# Reading a nanobody interface, mutation by mutation

The starting design is a nanobody (VHH) that sits, mainly through its CDR2 loop, against the strands and helices of its target, an ABM domain-containing protein. All structures and binding outcomes here are computer predictions, not measurements.

Target: MDDFYVLAVLYAKPGREAELREKLRAVVEPSRCDAGNLRYELFEQKDDPRRFVFVEHWENPAAQEAHHTQSEHIRRFQEDGSDAVERVELFYRMTLVS

Starting binder: QVQLQESGGGLVQPGGSLRLSCAASGFDIGEVWMSWVRQAPGEGREWVSSIFQYLDLAFYAKSVKGRFTIARDNVKNTLYLLMDSLKSDDTAVYYCAKYRGLERDEFESWGQGTQVTVSS

The predicted pose of the binder on its target:
Amino acid sequence: MDDFYVLAVLYAKPGREAELREKLRAVVEPSRCDAGNLRYELFEQKDDPRRFVFVEHWENPAAQEAHHTQSEHIRRFQEDGSDAVERVELFYRMTLVS
Amino acid sequence: QVQLQESGGGLVQPGGSLRLSCAASGFDIGEVWMSWVRQAPGEGREWVSSIFQYLDLAFYAKSVKGRFTIARDNVKNTLYLLMDSLKSDDTAVYYCAKYRGLERDEFESWGQGTQVTVSS
Repeated sequence: MDDFYVLAVLYAKPGREAELREKLRAVVEPSRCDAGNLRYELFEQKDDPRRFVFVEHWENPAAQEAHHTQSEHIRRFQEDGSDAVERVELFYRMTLVS
Repeated sequence: QVQLQESGGGLVQPGGSLRLSCAASGFDIGEVWMSWVRQAPGEGREWVSSIFQYLDLAFYAKSVKGRFTIARDNVKNTLYLLMDSLKSDDTAVYYCAKYRGLERDEFESWGQGTQVTVSS
């Protein structure tokens, strides 16, 4: 199967770290319920609280694409939460090596 | 071969609306960072908006935020800029652009542009 992992890094606007954390946290449990999701975790960097990391595992790339384009919780984040994001630092689509 | 073809520009009255399209070929727009930039006569290029493949996060220049919406259709492999409440200052040639990698300042490719003219 086409196992599909994602590593994504978002950077918060200065002073809006707590706001972004709450808005990102709100997407986690609903995303775990999206079809094809196997893992969906949100991390904050210990040394820089502006930096948030998603680690995701999907059954296939189409499931992750549907999550991004069709899920209500993602659309709500795009409308309300994305303003707190200064930039996307990293987005990797990955396959497991070992 | 990467190709970008902008369309949808035209002459519009202040307060009017336009939808710009950028048809892409040679790559999947859902897999890269895409932007709209514009250039008024005698001016440098001005970043307008970007959309990122992760969460379809969209970002806007201060001058257009609240009036413009960037969107993409991965099935049609097409990027859009929905422009509302147009002002004379929005008059420019609009280009879509593809980034090479994670560096936001480095455009890899762009199209020929589409002219937007807002009559005063």

Numbering is sequential along each chain, not an antibody scheme. Residues belong to the binder unless introduced as the target's.

Tyr54 lies among target Val6, Ala8, Leu10, Phe54, His68 and Phe91 and hydrogen-bonds to target Glu56. Leu55 meets target Ile74 and Phe77, Leu57 target Ser82, Phe52 target Val88, and Phe59 target Val85 and Arg87. Glu31 and Lys65 form salt bridges with target Arg93 and Asp83, respectively. Each round mutates the incumbent, the best design so far.

## Round 1: p.Ala58Asn

Problem: Would p.Ala58Asn, in CDR2, outcompete the incumbent?

Solution: Plausibly not; they are predicted to be evenly matched. Alanine has no stable contact, and asparagine only grazes target Gln78, so its amide probably adds little. Ala58 stays.

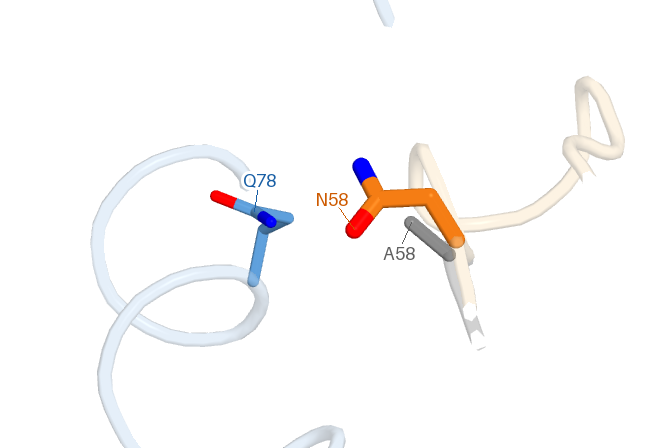
p.Ala58Asn beside target Gln78, with the old side chain gray, the new one orange and the target blue. Each close-up shows one of several predicted models, with close polar atoms joined by dashes; the text follows the consensus of the predictions, so the two can differ.

## Round 2: p.Leu55Thr

Problem: How does p.Leu55Thr, in CDR2, bind compared with the incumbent?

Solution: It is predicted to bind more weakly. Leucine rests against target Ile74 and Phe77, a nonpolar helical patch. The variant cannot be placed reliably, but threonine may be too short and polar for that surface.

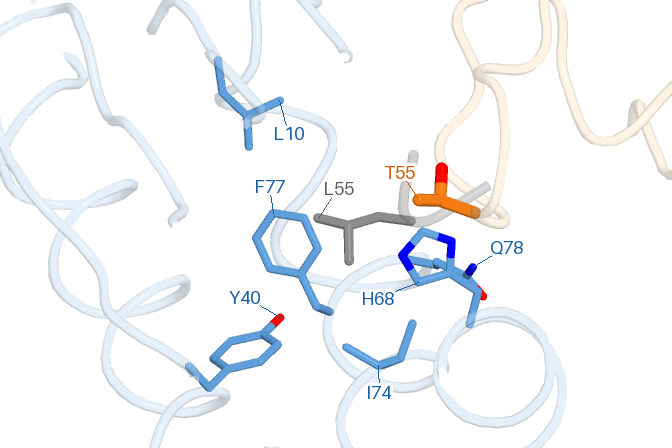
p.Leu55Thr overlaid on the incumbent's pose, near target His68, Ile74 and Phe77.

## Round 3: p.Asp56Ser

Problem: Is p.Asp56Ser, in CDR2, worse at binding than the incumbent?

Solution: No, it is predicted to be better and becomes the incumbent. Aspartate only brushes target Gln78. Serine settles against that residue, hydrogen-bonds to it through the main chain, and adds a hydrogen bond to the backbone of target His68. Ala58 and Leu102 also gain contacts, while Gln53, Tyr54 and Leu55 lose some. A small, neutral hydroxyl is probably easier to bury here than a carboxylate.

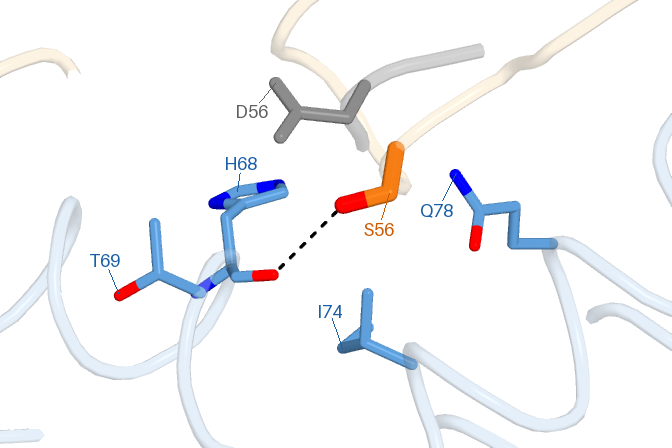
p.Asp56Ser with target His68, Thr69, Ile74 and Gln78.

## Round 4: p.Ala58Lys

Problem: Which word suits the binding of p.Ala58Lys: stronger or weaker?

Solution: Neither; predicted binding is about equal. Lysine keeps alanine's contact with target Gln78 but loses the backbone hydrogen bond to target Ser82. As with asparagine, the position seems tolerant.

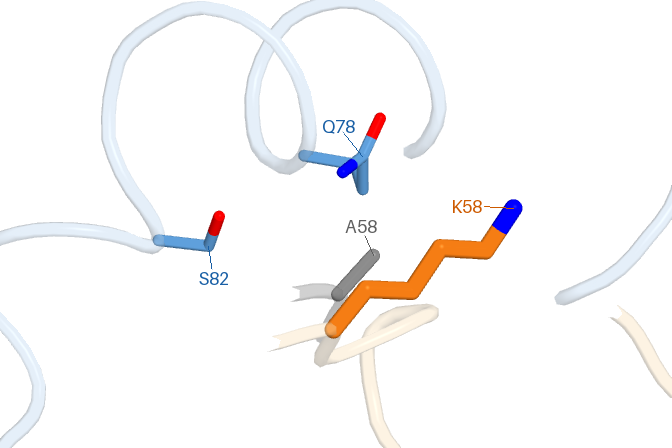
p.Ala58Lys with target Gln78 and Ser82.

## Round 5: p.Tyr54Thr

Problem: What happens to affinity when p.Tyr54Thr enters CDR2?

Solution: Predicted affinity falls. Threonine still touches target Phe91 and makes a backbone hydrogen bond to target His68, but gives up tyrosine's contacts with target Ala8, Phe54 and Glu56. It probably lacks the reach to fill this space or deliver its hydroxyl to the glutamate.

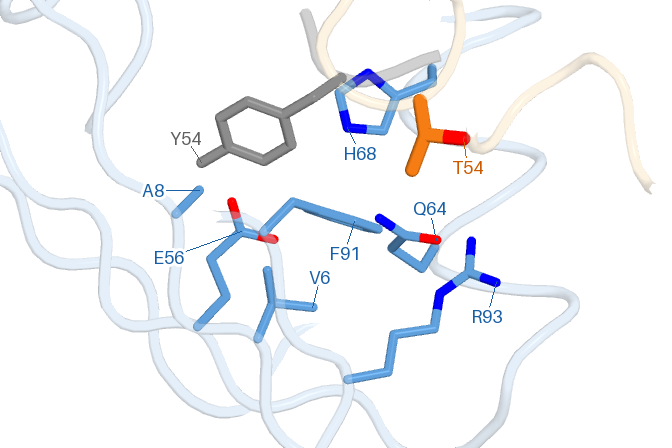
p.Tyr54Thr with target Ala8, Glu56, His68 and Phe91.

## Round 6: p.Leu57Val

Problem: Would p.Leu57Val, in CDR2, outcompete the incumbent?

Solution: No, it is predicted to lose. Leucine spans target Ser82 and Val85, whereas valine reaches only the latter. Both side chains are nonpolar, so length and shape probably matter.

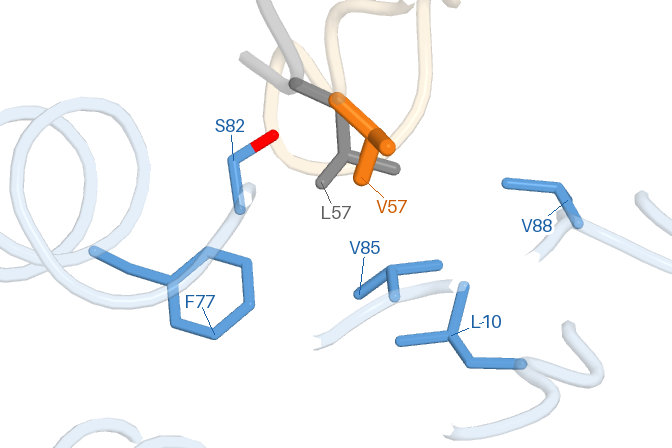
p.Leu57Val with target Phe77, Ser82 and Val85.

## Round 7: p.Leu55Asp

Problem: How does p.Leu55Asp bind relative to the incumbent?

Solution: Its modelled binding is far weaker. Leucine lies against target Phe77, while the variant finds no dependable placement. Burying a charge beside that ring would be costly, which may explain why aspartate fares even worse than threonine.

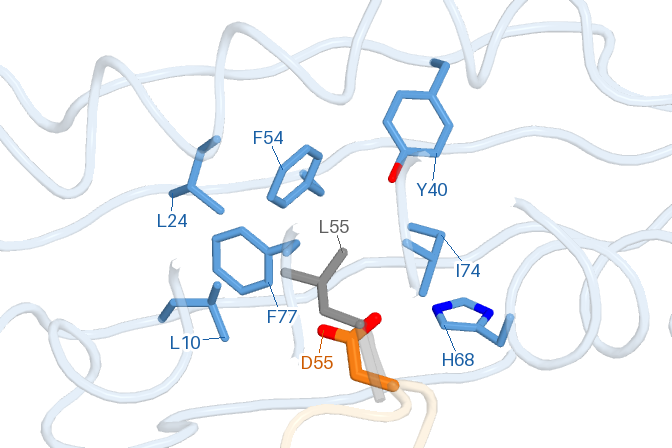
p.Leu55Asp overlaid on the incumbent's pose, near target Phe54, Ile74 and Phe77.

## Round 8: p.Leu57Gln

Problem: Is p.Leu57Gln a poorer binder than the incumbent?

Solution: Yes, it is predicted to be worse. Like valine, glutamine keeps target Val85 and loses target Ser82. It has ample length, which suggests that leucine's branched, nonpolar tip matters too.

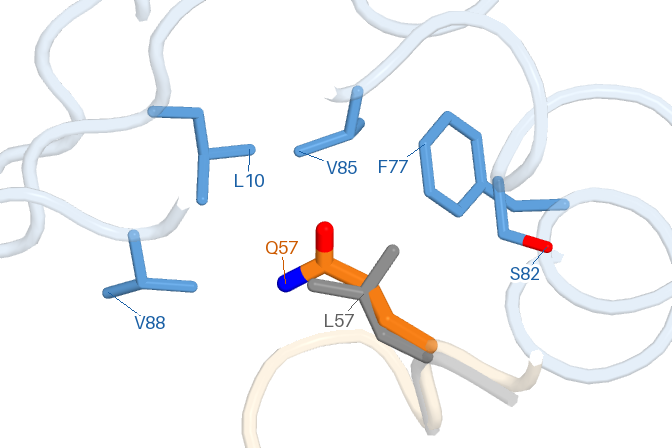
p.Leu57Gln with target Phe77, Ser82 and Val85.

## Round 9: p.Leu102Ile

Problem: Is binding stronger or weaker with p.Leu102Ile, in CDR3?

Solution: Neither; it is computed to be about equal. Isoleucine preserves leucine's contacts with target Val88 and Leu90 and adds target Glu89. This strand seems to accept either isomer, and Leu102 stays.

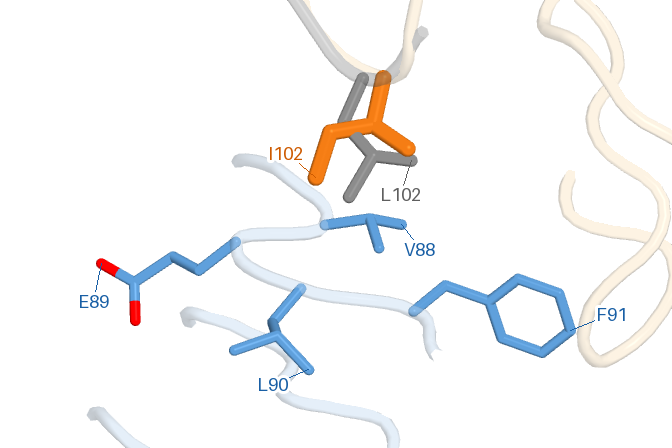
p.Leu102Ile with target Val88, Glu89, Leu90 and Phe91.

## Round 10: p.Leu102Trp

Problem: What does p.Leu102Trp do to affinity?

Solution: Predicted affinity holds steady. Tryptophan leaves target Val88 and stretches along target Glu89 through Tyr92. Meanwhile, Phe52 and Ala58 lose contacts, which may offset the broader coverage.

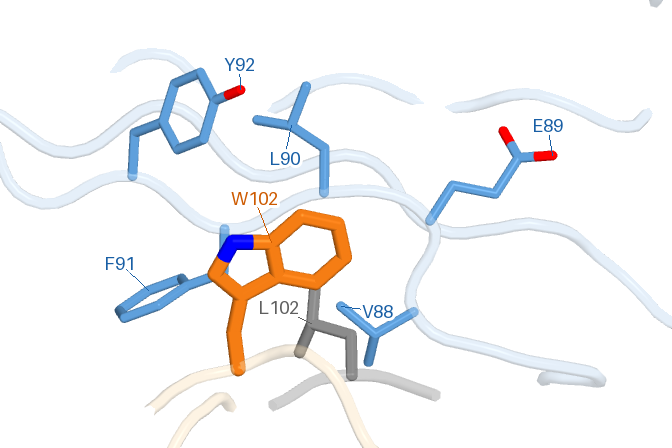
p.Leu102Trp with target Val88 through Tyr92.

## Round 11: p.Phe52Tyr

Problem: Would p.Phe52Tyr, in CDR2, beat the incumbent for the target?

Solution: No, it is expected to lose. The ring keeps target Val88 but loses target Phe91, and Ser56 loses its hydrogen bonds to target His68 and Gln78. Although Gln53 and Leu55 gain contacts, the added hydroxyl may unsettle the loop on this nonpolar surface.

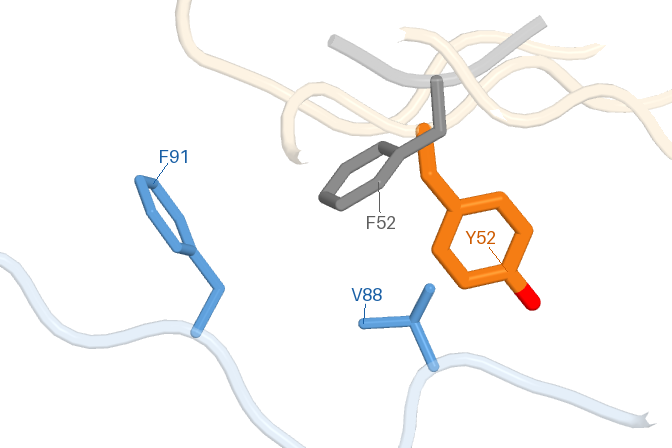
p.Phe52Tyr with target Val88 and Phe91.

## Round 12: p.Leu57Tyr

Problem: How tightly does p.Leu57Tyr bind compared with the incumbent?

Solution: It is predicted to bind far more weakly. Leucine fits against target Ser82 and Val85, but no trustworthy arrangement emerges for tyrosine. Its ring may be too bulky for a site that also disfavors shorter valine and polar glutamine.

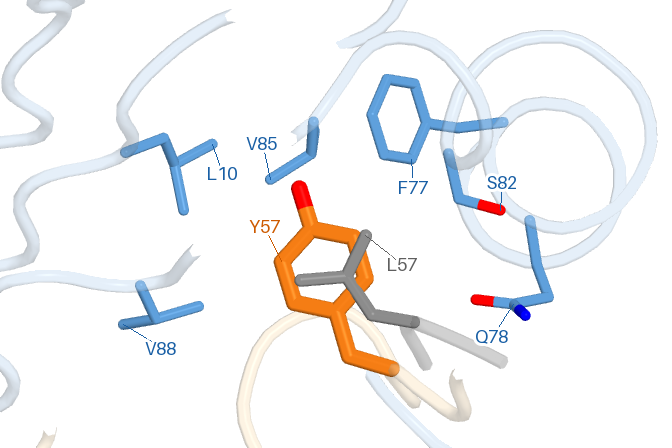
p.Leu57Tyr with target Leu10, Phe77, Ser82 and Val85.

## Round 13: p.Glu31Trp

Problem: Does p.Glu31Trp, in CDR1, bind worse than the incumbent?

Solution: No, their predicted binding is comparable. The salt bridge to target Arg93 gives way to packing against target Gln64, Phe91 and Arg93, while Phe52 and Ala58 lose contacts. The trade appears even, so Glu31 stays.

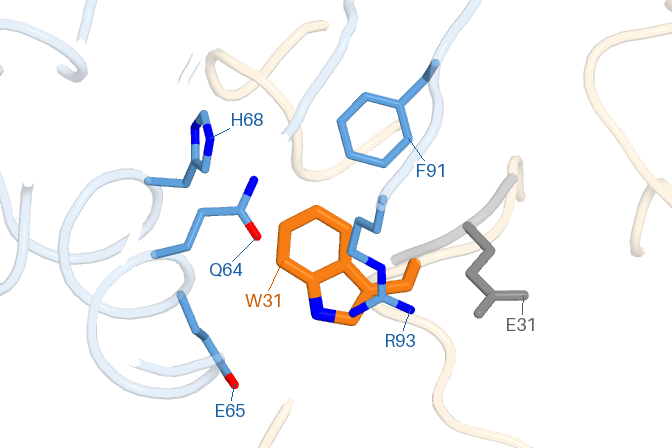
p.Glu31Trp with target Gln64, Phe91 and Arg93.

## Round 14: p.Asp28Glu

Problem: Stronger or weaker: which describes binding with p.Asp28Glu, in CDR1?

Solution: Neither; the predictions are about equal. Aspartate skims target Arg93, and the longer glutamate makes no lasting contact. This position seems peripheral.

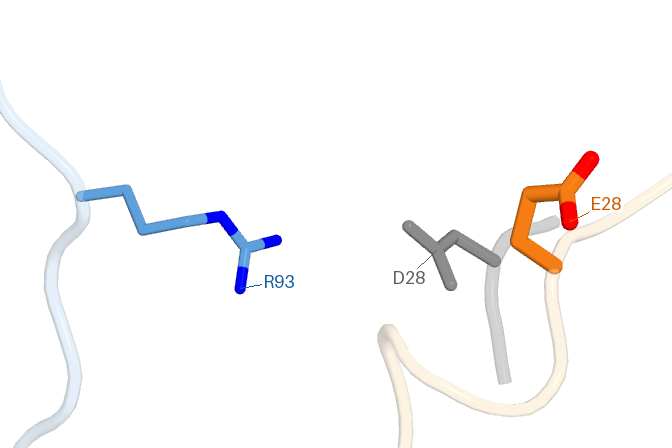
p.Asp28Glu with target Arg93.

## Round 15: p.Tyr99Asn

Problem: What happens to affinity when p.Tyr99Asn enters CDR3?

Solution: Predicted affinity rises, and the mutation joins Ser56 in the incumbent. Neither tyrosine nor asparagine holds a target contact, though Gln53 regains packing against target Phe91. The contacts do not clearly explain the gain; an indirect effect on loop shape is possible.

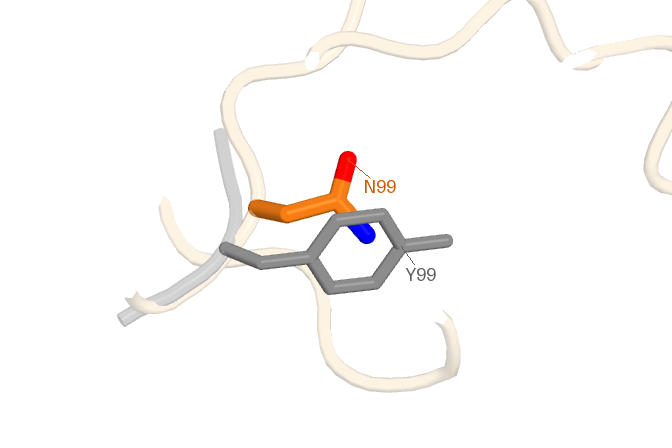
p.Tyr99Asn, with no target residue near enough to draw.

## Round 16: p.Trp33Met

Problem: Would p.Trp33Met, in CDR1, outcompete the incumbent?

Solution: Yes, it is predicted to win and is carried forward. Tryptophan only grazes target Val88, and methionine has no stable contact. Gln53 gains a backbone hydrogen bond to target His68, while Ala58 and Phe59 lose contacts. Removing bulk may let CDR2 settle differently, but the cause is uncertain.

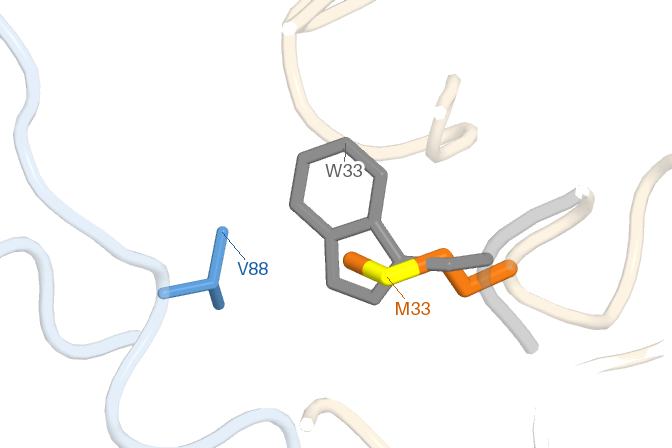
p.Trp33Met with target Val88.

## Round 17: p.Tyr54Arg

Problem: How does p.Tyr54Arg bind compared with the incumbent?

Solution: Its modelled binding is weaker. Arginine loses tyrosine's packing against target Ala8 and Phe54 and its hydrogen bond to target Glu56, and the binder shifts. As with threonine, losing the ring and its hydroxyl is the likely cost, perhaps compounded by repulsion from nearby target Arg93.

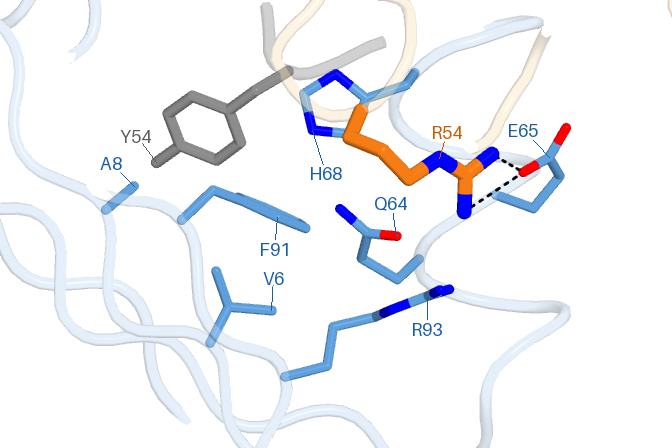
p.Tyr54Arg with target Ala8, His68, Phe91 and Arg93.

## The best design

The best of the series carries p.Trp33Met, p.Asp56Ser and p.Tyr99Asn. Its predicted binding is far better than the starting design's, and its interface is modelled with moderate confidence.

Final binder: QVQLQESGGGLVQPGGSLRLSCAASGFDIGEVMMSWVRQAPGEGREWVSSIFQYLSLAFYAKSVKGRFTIARDNVKNTLYLLMDSLKSDDTAVYYCAKNRGLERDEFESWGQGTQVTVSS

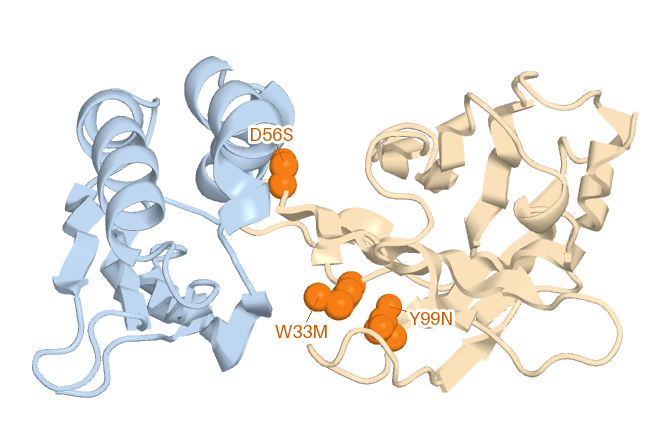
The final complex, with the target pale blue, the binder pale orange and the side chains of Met33, Ser56 and Asn99 as orange spheres.

## What this target wants

The predictions favor an interface carried by CDR2. Position 54 suits tyrosine, whose ring packs among target Ala8, Phe54, His68 and Phe91 while its hydroxyl reaches target Glu56. Positions 55 and 57 suit leucine, the first against target His68 and Phe77, the second against target Leu10, Phe77, Ser82 and Val85. Position 52 prefers phenylalanine over tyrosine beside target Val88 and Phe91, and position 56 prefers small, neutral serine over aspartate.

Around this core, Met33 and Asn99 are favored without stable target contacts. Phe59 and Lys65 touch the target but are untested. Positions 28, 31, 58 and 102 tolerate the mutations tried, and extra contacts there bring no predicted gain.

The predictions argue against threonine or arginine at 54 and against shorter or more polar replacements for either CDR2 leucine. Above all, they disfavor a negative charge at 55 and a bulky tyrosine at 57.